Mutating a minibinder against an actinomycete polyketide cyclase/dehydrase

The starting design was a helical minibinder of 89 residues, modelled against a polyketide cyclase/dehydrase from Actinomycetes. All structures and outcomes described here were computed rather than measured.

Target sequence: MSSRHVGVVIAAPPETVYAWVRDPRNLPRWAAGVGDRVEERDGRWIVPGGPLGEVEFRFVPENDWGVLDHEVVLPSGEVAHNPLRVAPHPDGSEIVFSVRRAPSATDADVERDVAAVVADLERLRDLLEVTPPPGPTT

Starting binder sequence: MSVKEALKELIRNFLKFLKENNPEAYREAKRAVRDFFRKNGVGVDDDELSKFQYKLSDLFGDYNGRILRQALYGLLDRYAASGFSDFDL

Predicted complex (target, then binder):
């Protein structure tokens, strides 16, 4: 079963979108339900206290191709892969998330996941278009 | 970690979160988990598996919910043929 690909156009340069999204500390600001804090431990990015237990986020290495793929590693050892890509668009950037169908997922489950990801991407767009990326906070 | 142990870990973490953040949903989820595994002890009816997966997924609805659904459904499918009679949390 193929993934559902959803995206939004963001009126910001691709490199600005890439840099902002790749910072794991920004995840709680746009990805609903990730939690309040992302912690760095020995070069690893950890989200404690969520419904999945203590999970690790792993982005692919920094690159010039707009690839923001990341893995969520659960305490059980299960790994979820989240393809995410940003590319140039005539109006700025387009960012695309691939929503995978879980095994035995119903159509209703898939549509719920698609709607949630679309909402997250729209929140991301709104943050990047009307608010300059934040500088260091004290 | 075995499929059974991974499934137990995932369900325990999920129930712990609900207990701390949504006690009503916790009681509902805990009952649903117990009832499902007790009822399906000799094998898993596909209709009952789908109802269980849907009921638990309805308690999610965000980024973590999507991830949990992928992991939970995958583990349940892999374990379903062996039955759930000795599953204990």
């Amino acid at each position: 079963m193929s993934s559902r690909h959803v995206g939004v156009v963001i009126a910001a340069p691709p490199e600005t979108v890439y840099a902002w999204v790749r910072d794991p500390r920004n995840l709680p600001r746009w990805a609903a339900g990730v939690g309040d804090r992302v912690e760095e431990r020995d070069g690893r990015w950890i989200v404690p206290g969520g419904p999945l237990g203590e999970v690790e986020f792993r982005f692919v290495p920094e690159n010039d191709w707009g690839v923001l793929d990341h893995e969520v590693v659960l305490p059980s050892g299960e790994v979820a892969h989240n393809p995410l890509r940003v590319a140039p668009h005539p109006d700025g950037s387009e960012i695309v998330f691939s929503v995978r169908r879980a095994p035995s997922a119903t159509d209703a489950d898939v549509e719920r996941d698609v709607a949630a990801v679309v909402a997250d991407l729209e929140r991301l767009r709104d943050l990047l278009e009307v608010t300059p990326p934040p500088g260091p906070t004290t | 970690m075995s499929v059974k142990e991974a499934l137990k870990e995932l369900i325990r973490n999920f129930l712990k979160f609900l207990k701390e953040n949504n006690p009503e949903a916790y009681r509902e989820a805990k009952r649903a988990v117990r009832d499902f595994f007790r009822k399906n002890g000799v094998g898993v009816d596909d209709d009952e598996l789908s109802k269980f997966q849907y009921k638990l997924s309805d308690l999610f609805g965000d980024y973590n919910g999507r991830i949990l659904r992928q992991a939970l459904y995958g583990l349940l499918d892999r374990y379903a043929a062996s039955g759930f009679s000795d599953f204990d949390l």

The binder's first helix lay along the target's Gly49 to Gly53 loop and reached Pro75 and Ser76. From the fourth helix, binder Ile67 rested against target Leu52, Val72 and Ala80, while binder Arg66 met Asn82 and Phe97. Tyr63, in the loop before that helix, added packing and hydrogen bonds. Salt bridges joined binder Asp58, Arg69 and Arg78 to target Arg112, Asp113 and Glu78, respectively. Each candidate was built on the baseline, meaning the best design so far, and only a mutation that ranked better was carried forward.

The first candidate, p.Ile67Ser, was predicted to be a poorer binder than the baseline. Isoleucine had placed a branched hydrocarbon against target Leu52, Val72 and Ala80, and with serine the binder could not be placed reliably. A small polar side chain probably gave up packing that mattered in the starting pose.

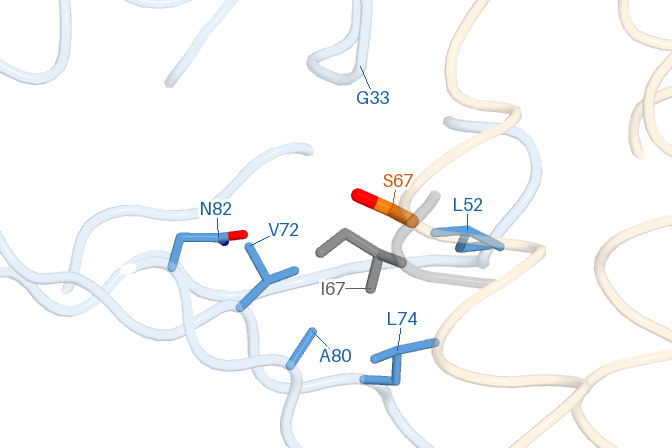
The p.Ile67Ser site, with the old side chain in gray, the new one in orange and target residues, including Leu52, Val72 and Ala80, in blue. Dashes in these pictures mark polar contacts in a single prediction; the discussion ignores those that don't recur across predictions.

As a variant of the baseline, p.Arg69Gly was modelled as about equally effective. The binder's arginine had formed a salt bridge with target Asp113 while lying near the positive Arg112. Glycine removed attraction and repulsion together, and binder Asp62 picked up a salt bridge to Arg112, although Tyr63 lost some contacts. These changes may have roughly cancelled.

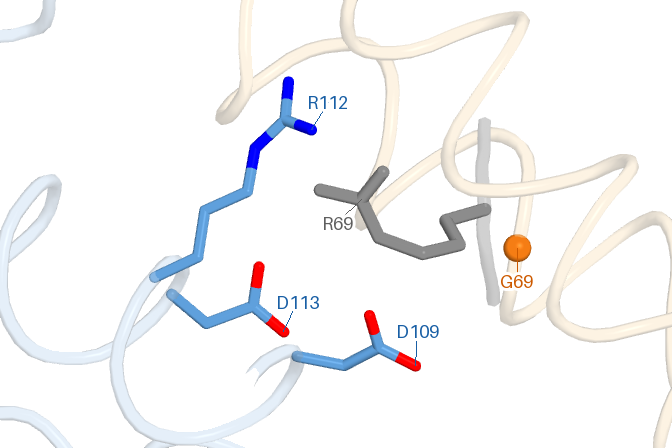
Mutation p.Arg69Gly beside target Asp109, Arg112 and Asp113.

Computationally, the binder carrying p.Arg69Lys bound less favorably than the baseline. Lysine kept the positive charge that had paired with target Asp113, yet no dependable pose emerged. Since glycine had been tolerated, loss of the salt bridge cannot by itself explain the result.

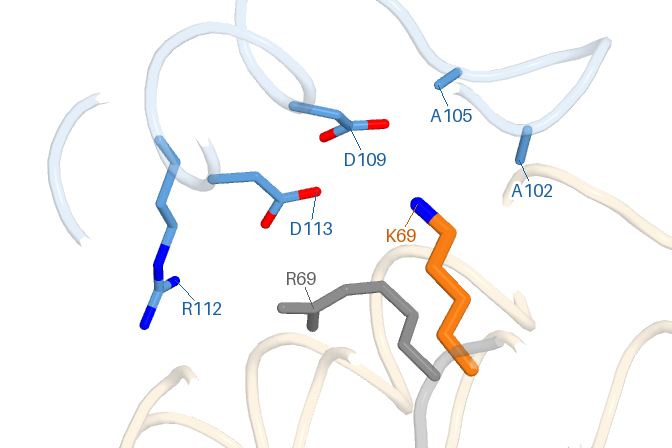
Mutation p.Arg69Lys with target Ala102, Ala105, Asp109, Arg112 and Asp113.

The predicted affinity of the p.Glu9Trp candidate decreased. Glu9, on the binder's first helix, had leaned on target Pro75 and Ser76, whereas the tryptophan variant's position was uncertain. A bulky, rigid ring may have been hard to accommodate against this loop.

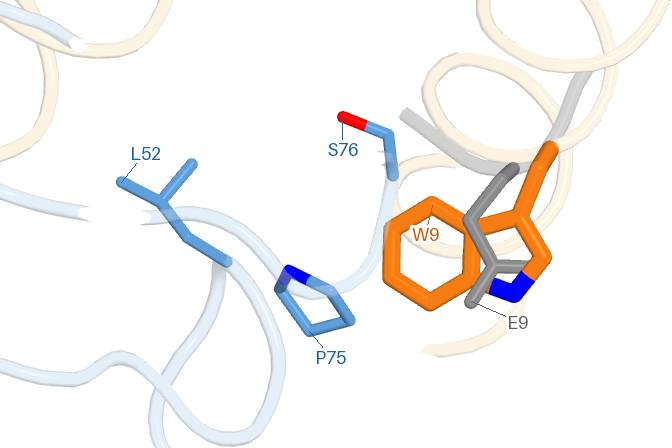
Mutation p.Glu9Trp near target Leu52, Pro75 and Ser76.

Introduced into the fourth helix, p.Asp77Leu was neutral for predicted binding. Neither aspartate nor leucine kept a consistent contact with the target, so the added hydrophobic surface apparently had nothing to bury itself against. The starting design remained the baseline.

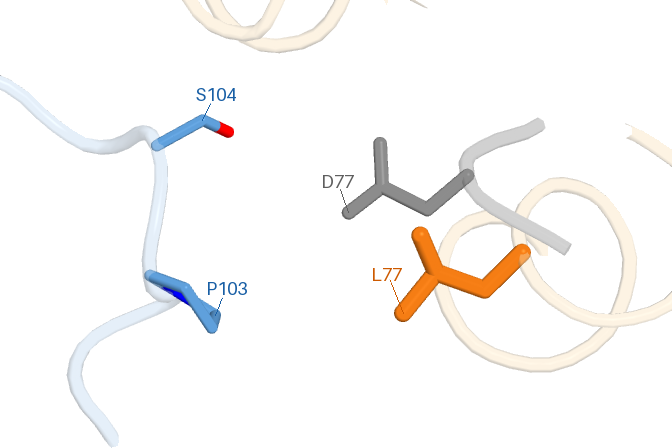
Mutation p.Asp77Leu with target Pro103 and Ser104.

Against the baseline, p.Ala6Glu was predicted to make a poorer binder. Ala6, in the binder's first helix, had only grazed target Ser76, and glutamate left the complex without a trustworthy arrangement. Its length or its charge may have been unwelcome at this edge of the interface.

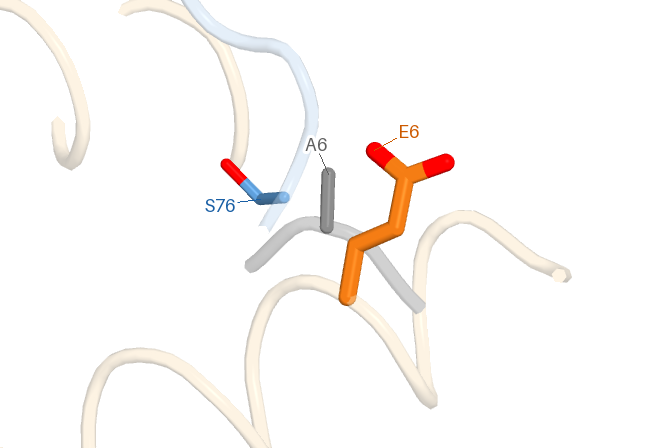
Mutation p.Ala6Glu beside target Ser76.

At the same position, p.Ala6Ser was expected to bind about as well as the baseline. Serine brushed target Ser76 just as alanine had. Elsewhere, binder Asn64 gained packing on target Gly33 and binder Tyr63 lost some contacts. Staying close to alanine in size probably let the hydroxyl fit, though it brought no advantage.

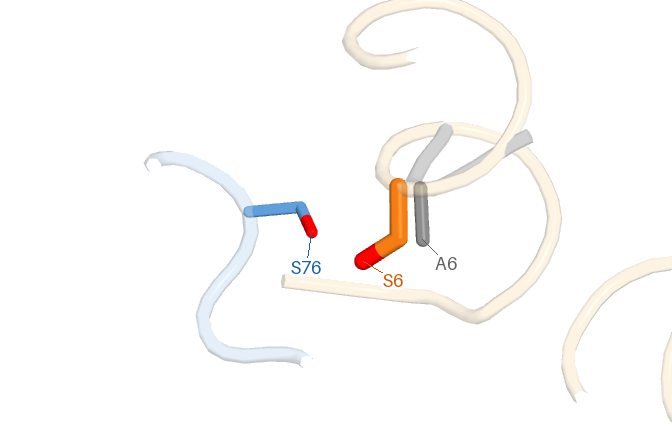
Mutation p.Ala6Ser beside target Ser76.

In the calculations, the binder carrying p.Ser57Trp compared unfavorably with the baseline. Ser57, on the binder's third helix, had made only glancing contact with target Arg112. The tryptophan variant had no well-defined binding mode, so crowding by the large indole ring is a plausible but unconfirmed cause.

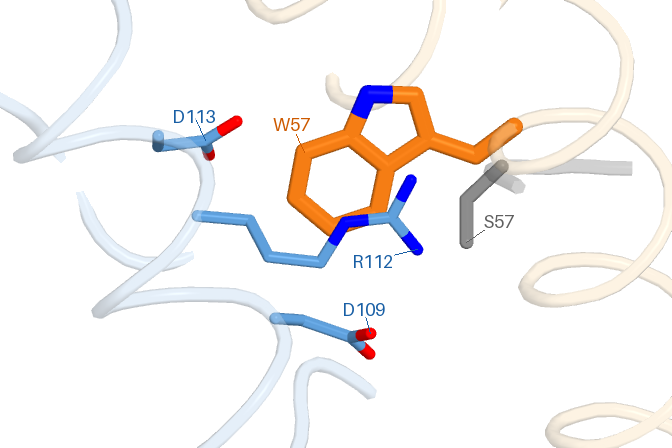
Mutation p.Ser57Trp with target Asp109, Arg112 and Asp113.

Computed affinity fell for p.Ile67Leu. Leucine is as large and nearly as hydrophobic as isoleucine, but branches one carbon farther from the backbone, and this candidate could not be positioned with confidence. Together with the serine result, that suggested the starting pose depended on a particular fit against target Leu52, Val72 and Ala80.

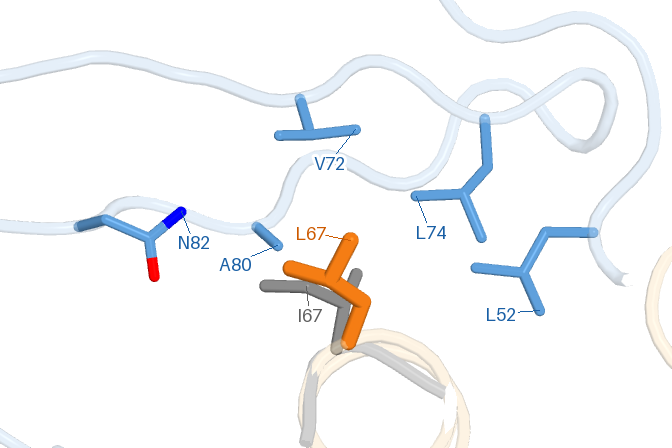
Mutation p.Ile67Leu among target Leu52, Val72, Leu74, Ala80 and Asn82.

Placed in the fourth helix, p.Ala71Glu made little difference to modelled binding. Alanine had scarcely reached target Leu74 and Glu78. Glutamate was long enough to lie against Leu74, but brought its negative charge near that of Glu78, and binder Tyr63 lost contacts. These costs may have offset the extra packing, and alanine was retained.

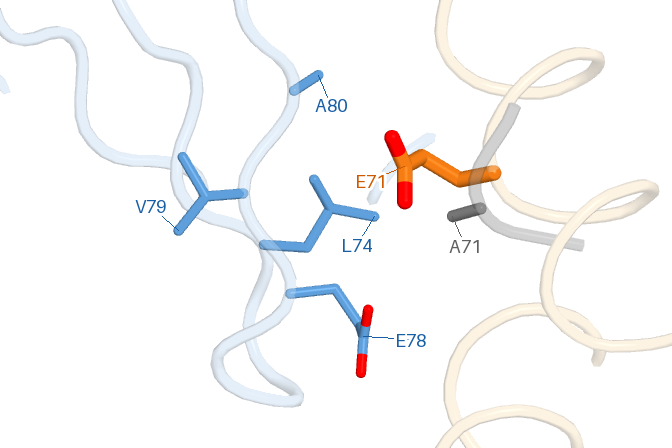
Mutation p.Ala71Glu facing target Leu74, Glu78, Val79 and Ala80.

Compared with the baseline, p.Arg66Tyr was predicted to give a better binder. Arginine had hydrogen-bonded to target Asn82 and rested on Phe97. Tyrosine kept the Phe97 contact, extended the packing to Val99, Asp113 and Val117, and formed a hydrogen bond with the backbone of Arg100. An aromatic ring with a polar tip seems well suited to this largely hydrophobic patch, since it can cover nonpolar side chains while satisfying a backbone group.

The binder also shifted on the target. Its Leu10, Phe14 and Leu49 gained packing against target Leu52, Pro51 and Ser104, respectively, while its Asn13 and Tyr63 gave up some contacts. Part of the benefit may have come from this rearrangement. The candidate became the baseline.

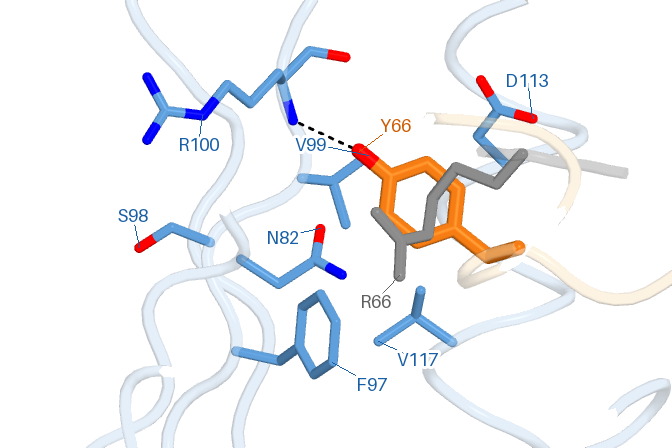
Mutation p.Arg66Tyr with target Asn82, Phe97, Val99, Arg100, Asp113 and Val117.

Built on the Tyr66 baseline, p.Phe60Arg was modelled as a far weaker binder. Phe60, in the binder's third helix, had been lying against target Pro51 and Leu52, and the arginine variant yielded no reliable complex. Those nonpolar side chains offer a charge no partner, so the mutation probably both removed packing and made the site costly to bury.

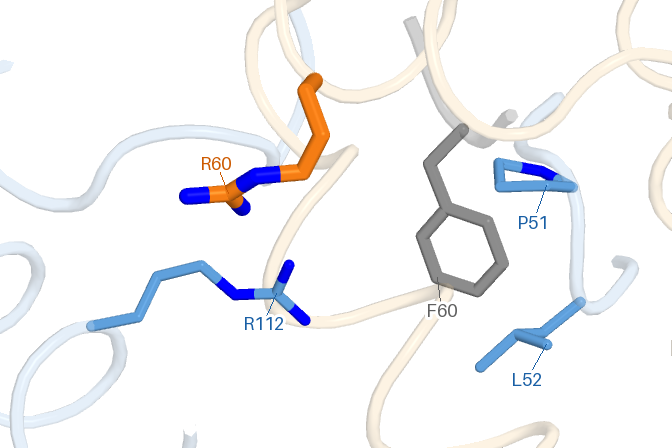
Mutation p.Phe60Arg, laid onto the earlier design's pose, with target Pro51, Leu52 and Arg112.

Computationally, the binder carrying p.Phe14Met bound more favorably than the baseline. This first-helix position kept its backbone hydrogen bond to target Pro51 but lost its packing there. Elsewhere, binder Asn13 regained target Leu52, binder Ile67 met Val72, and binder Tyr63 hydrogen-bonded to Asp36. Binder Arg69 no longer lay close to target Arg112, although Phe60 and Tyr63 each lost some packing. The benefit therefore looked indirect, with flexible methionine perhaps letting its neighbors settle. Met14 joined Tyr66 in the baseline.

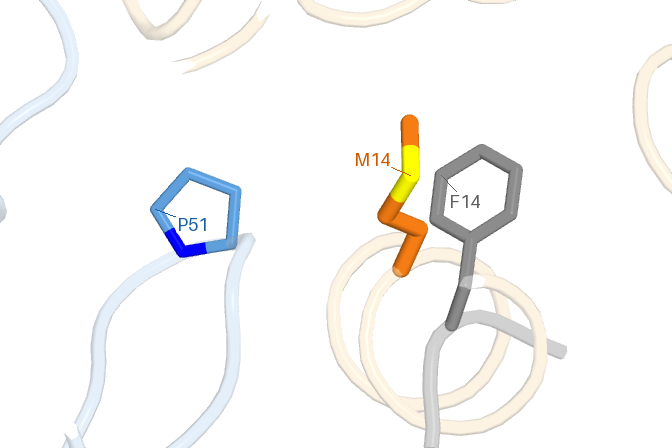
Mutation p.Phe14Met beside target Pro51.

The p.Ala6Leu candidate's predicted affinity dropped. Alanine had lightly touched target Ser76 and Glu78. Leucine packed against Ser76, but binder Met1 lost that same partner, binder Glu9 left Pro75, and binder Arg69 again approached target Arg112. The larger side chain seemed to gain its contact at its neighbors' expense, consistent with serine being tolerated here and glutamate not.

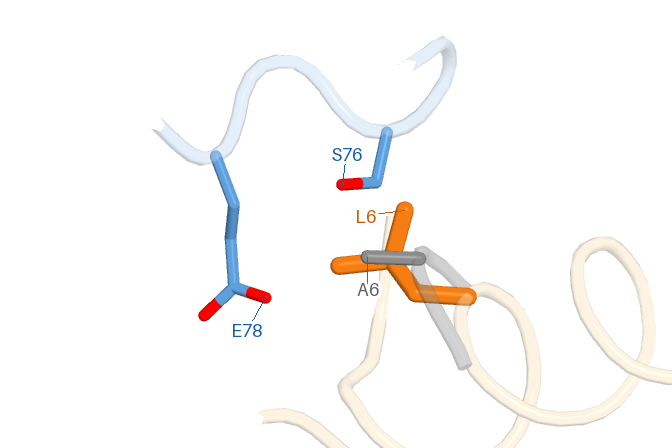
Mutation p.Ala6Leu near target Ser76 and Glu78.

Introduced into this baseline, p.Ile67Asp was roughly neutral for computed binding. Isoleucine by now packed only on target Val72, and aspartate exchanged that for a hydrogen bond to Asn82. Binder Gln70 lost its own bond to Asn82 and its contact with Ala80. Position 67 had apparently become more forgiving since serine and leucine were tried, a reminder that tolerance can depend on the pose. Isoleucine stayed.

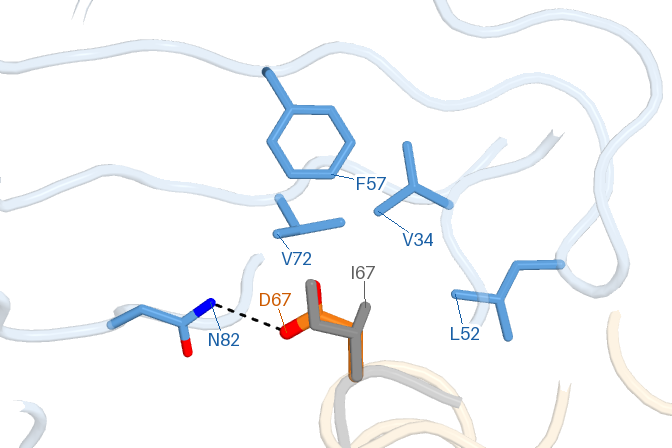
Mutation p.Ile67Asp among target Val34, Leu52, Phe57, Val72 and Asn82.

Relative to the baseline, p.Asp77Thr was predicted to leave binding essentially unchanged. In the current pose, aspartate hydrogen-bonded to both the backbone and side chain of target Ser104, while threonine merely skimmed Pro103 and Ser104. New hydrogen bonds from binder Asp46 to Ser104 and from binder Asn13 to the Leu52 backbone may have compensated.

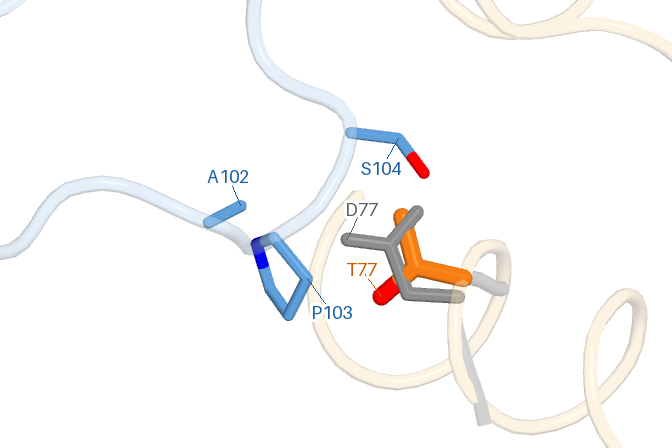
Mutation p.Asp77Thr with target Ala102, Pro103 and Ser104.

The p.Tyr73Gln candidate was modelled as about as effective a binder as the baseline. This fourth-helix tyrosine had covered target Ala102, Ser104 and Ala105 and hydrogen-bonded to Asp109, whereas glutamine kept only the Ala102 contact. The contacts do not explain why that loss cost so little. Tyrosine was retained.

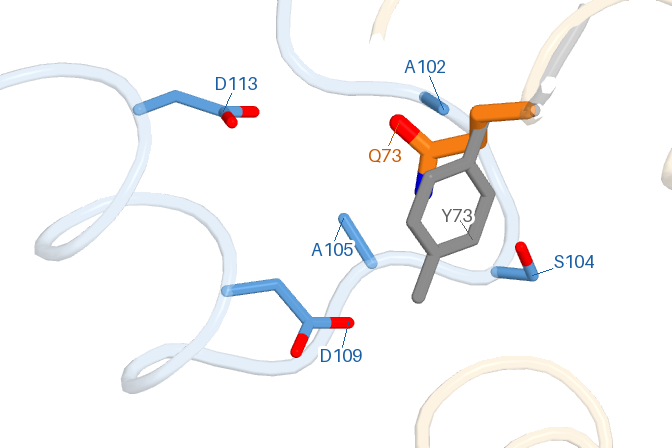
Mutation p.Tyr73Gln near target Ala102, Ser104, Ala105 and Asp109.

In the calculations, the binder carrying p.Asn64Asp bound less well than the baseline. Both residues, in the loop before the fourth helix, hardly touched target Ala32 and Gly33. The losses appeared elsewhere, as binder Asn13, Tyr63 and Leu68 lost contacts with target Leu52, Asp36 and Pro51, respectively. Replacing a neutral amide with a charged group that cannot donate hydrogen bonds may have unsettled the loop.

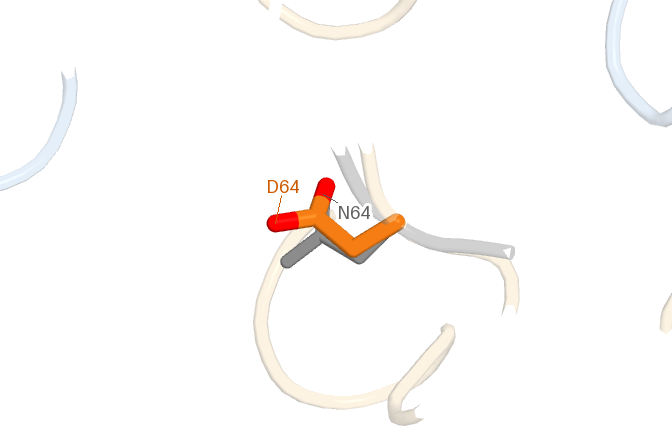
Mutation p.Asn64Asp, with no target residue near enough to be drawn.

Predicted affinity increased with p.Ala71Phe. Alanine had been touching target Leu52 and Leu74, while phenylalanine spread across Val72, Leu74, Glu78, Val79 and Ala80. Binder Ser57 also gained a hydrogen bond to target Arg112, and binder Arg69 packed against that arginine despite their like charges. The ring probably suited this mostly nonpolar strand surface because it supplied reach without the charge that glutamate had brought near Glu78. The mutation was kept.

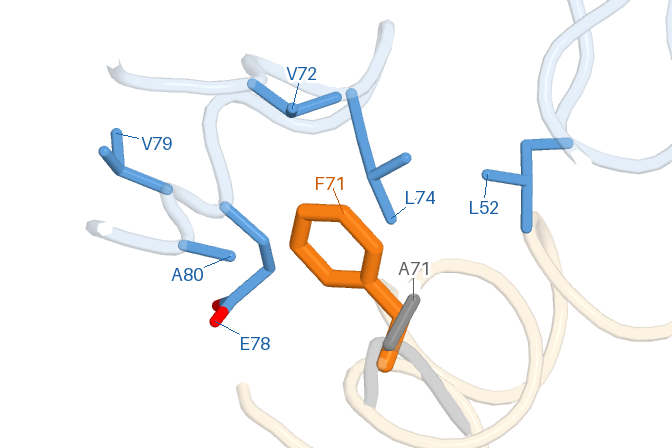
Mutation p.Ala71Phe with target Leu52, Val72, Leu74, Glu78, Val79 and Ala80.

The best design overall was p.Phe14Met + p.Arg66Tyr + p.Ala71Phe. It ranked far above the start in predicted binding, and its interface was modelled with confidence.

Final binder sequence: MSVKEALKELIRNMLKFLKENNPEAYREAKRAVRDFFRKNGVGVDDDELSKFQYKLSDLFGDYNGYILRQFLYGLLDRYAASGFSDFDL

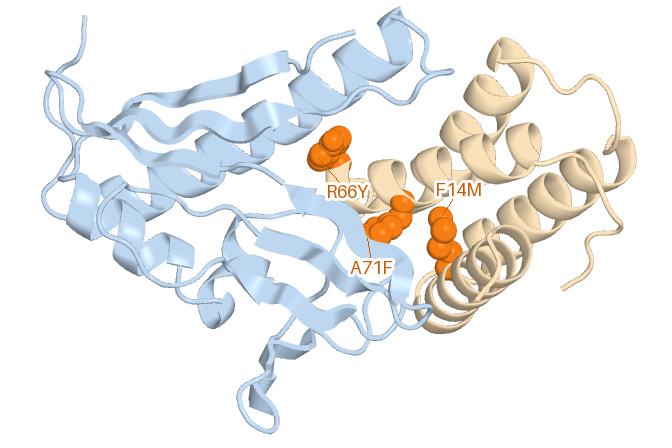
The whole final complex, with the target in pale blue, the binder in pale orange and the side chains of Met14, Tyr66 and Phe71 as orange spheres.

For this target, the predictions favored aromatic side chains on the binder's fourth helix. Position 66 did best with tyrosine, covering target Phe97, Val99 and Val117 and bonding to the Arg100 backbone, and position 71 with phenylalanine over Val72, Leu74 and Ala80. The target's Pro51 and Leu52 were met by hydrophobic binder residues, including Leu10, Phe17, Phe60 and Leu68, with methionine preferred to phenylalanine at position 14. Polar contacts surrounded this core, among them binder Tyr63 with target Asp36 and binder Arg78 with target Glu78, though those at binder positions 73 and 77 could be given up at little predicted cost.

The predictions argued most strongly against replacing binder Phe60 with arginine. They also favored a small residue at position 6, asparagine over aspartate at 64, and no tryptophan at 9 or 57. Even leucine at 67 and lysine at 69 ranked worse in the starting pose, so chemical similarity alone was a poor guide to what this interface would accept.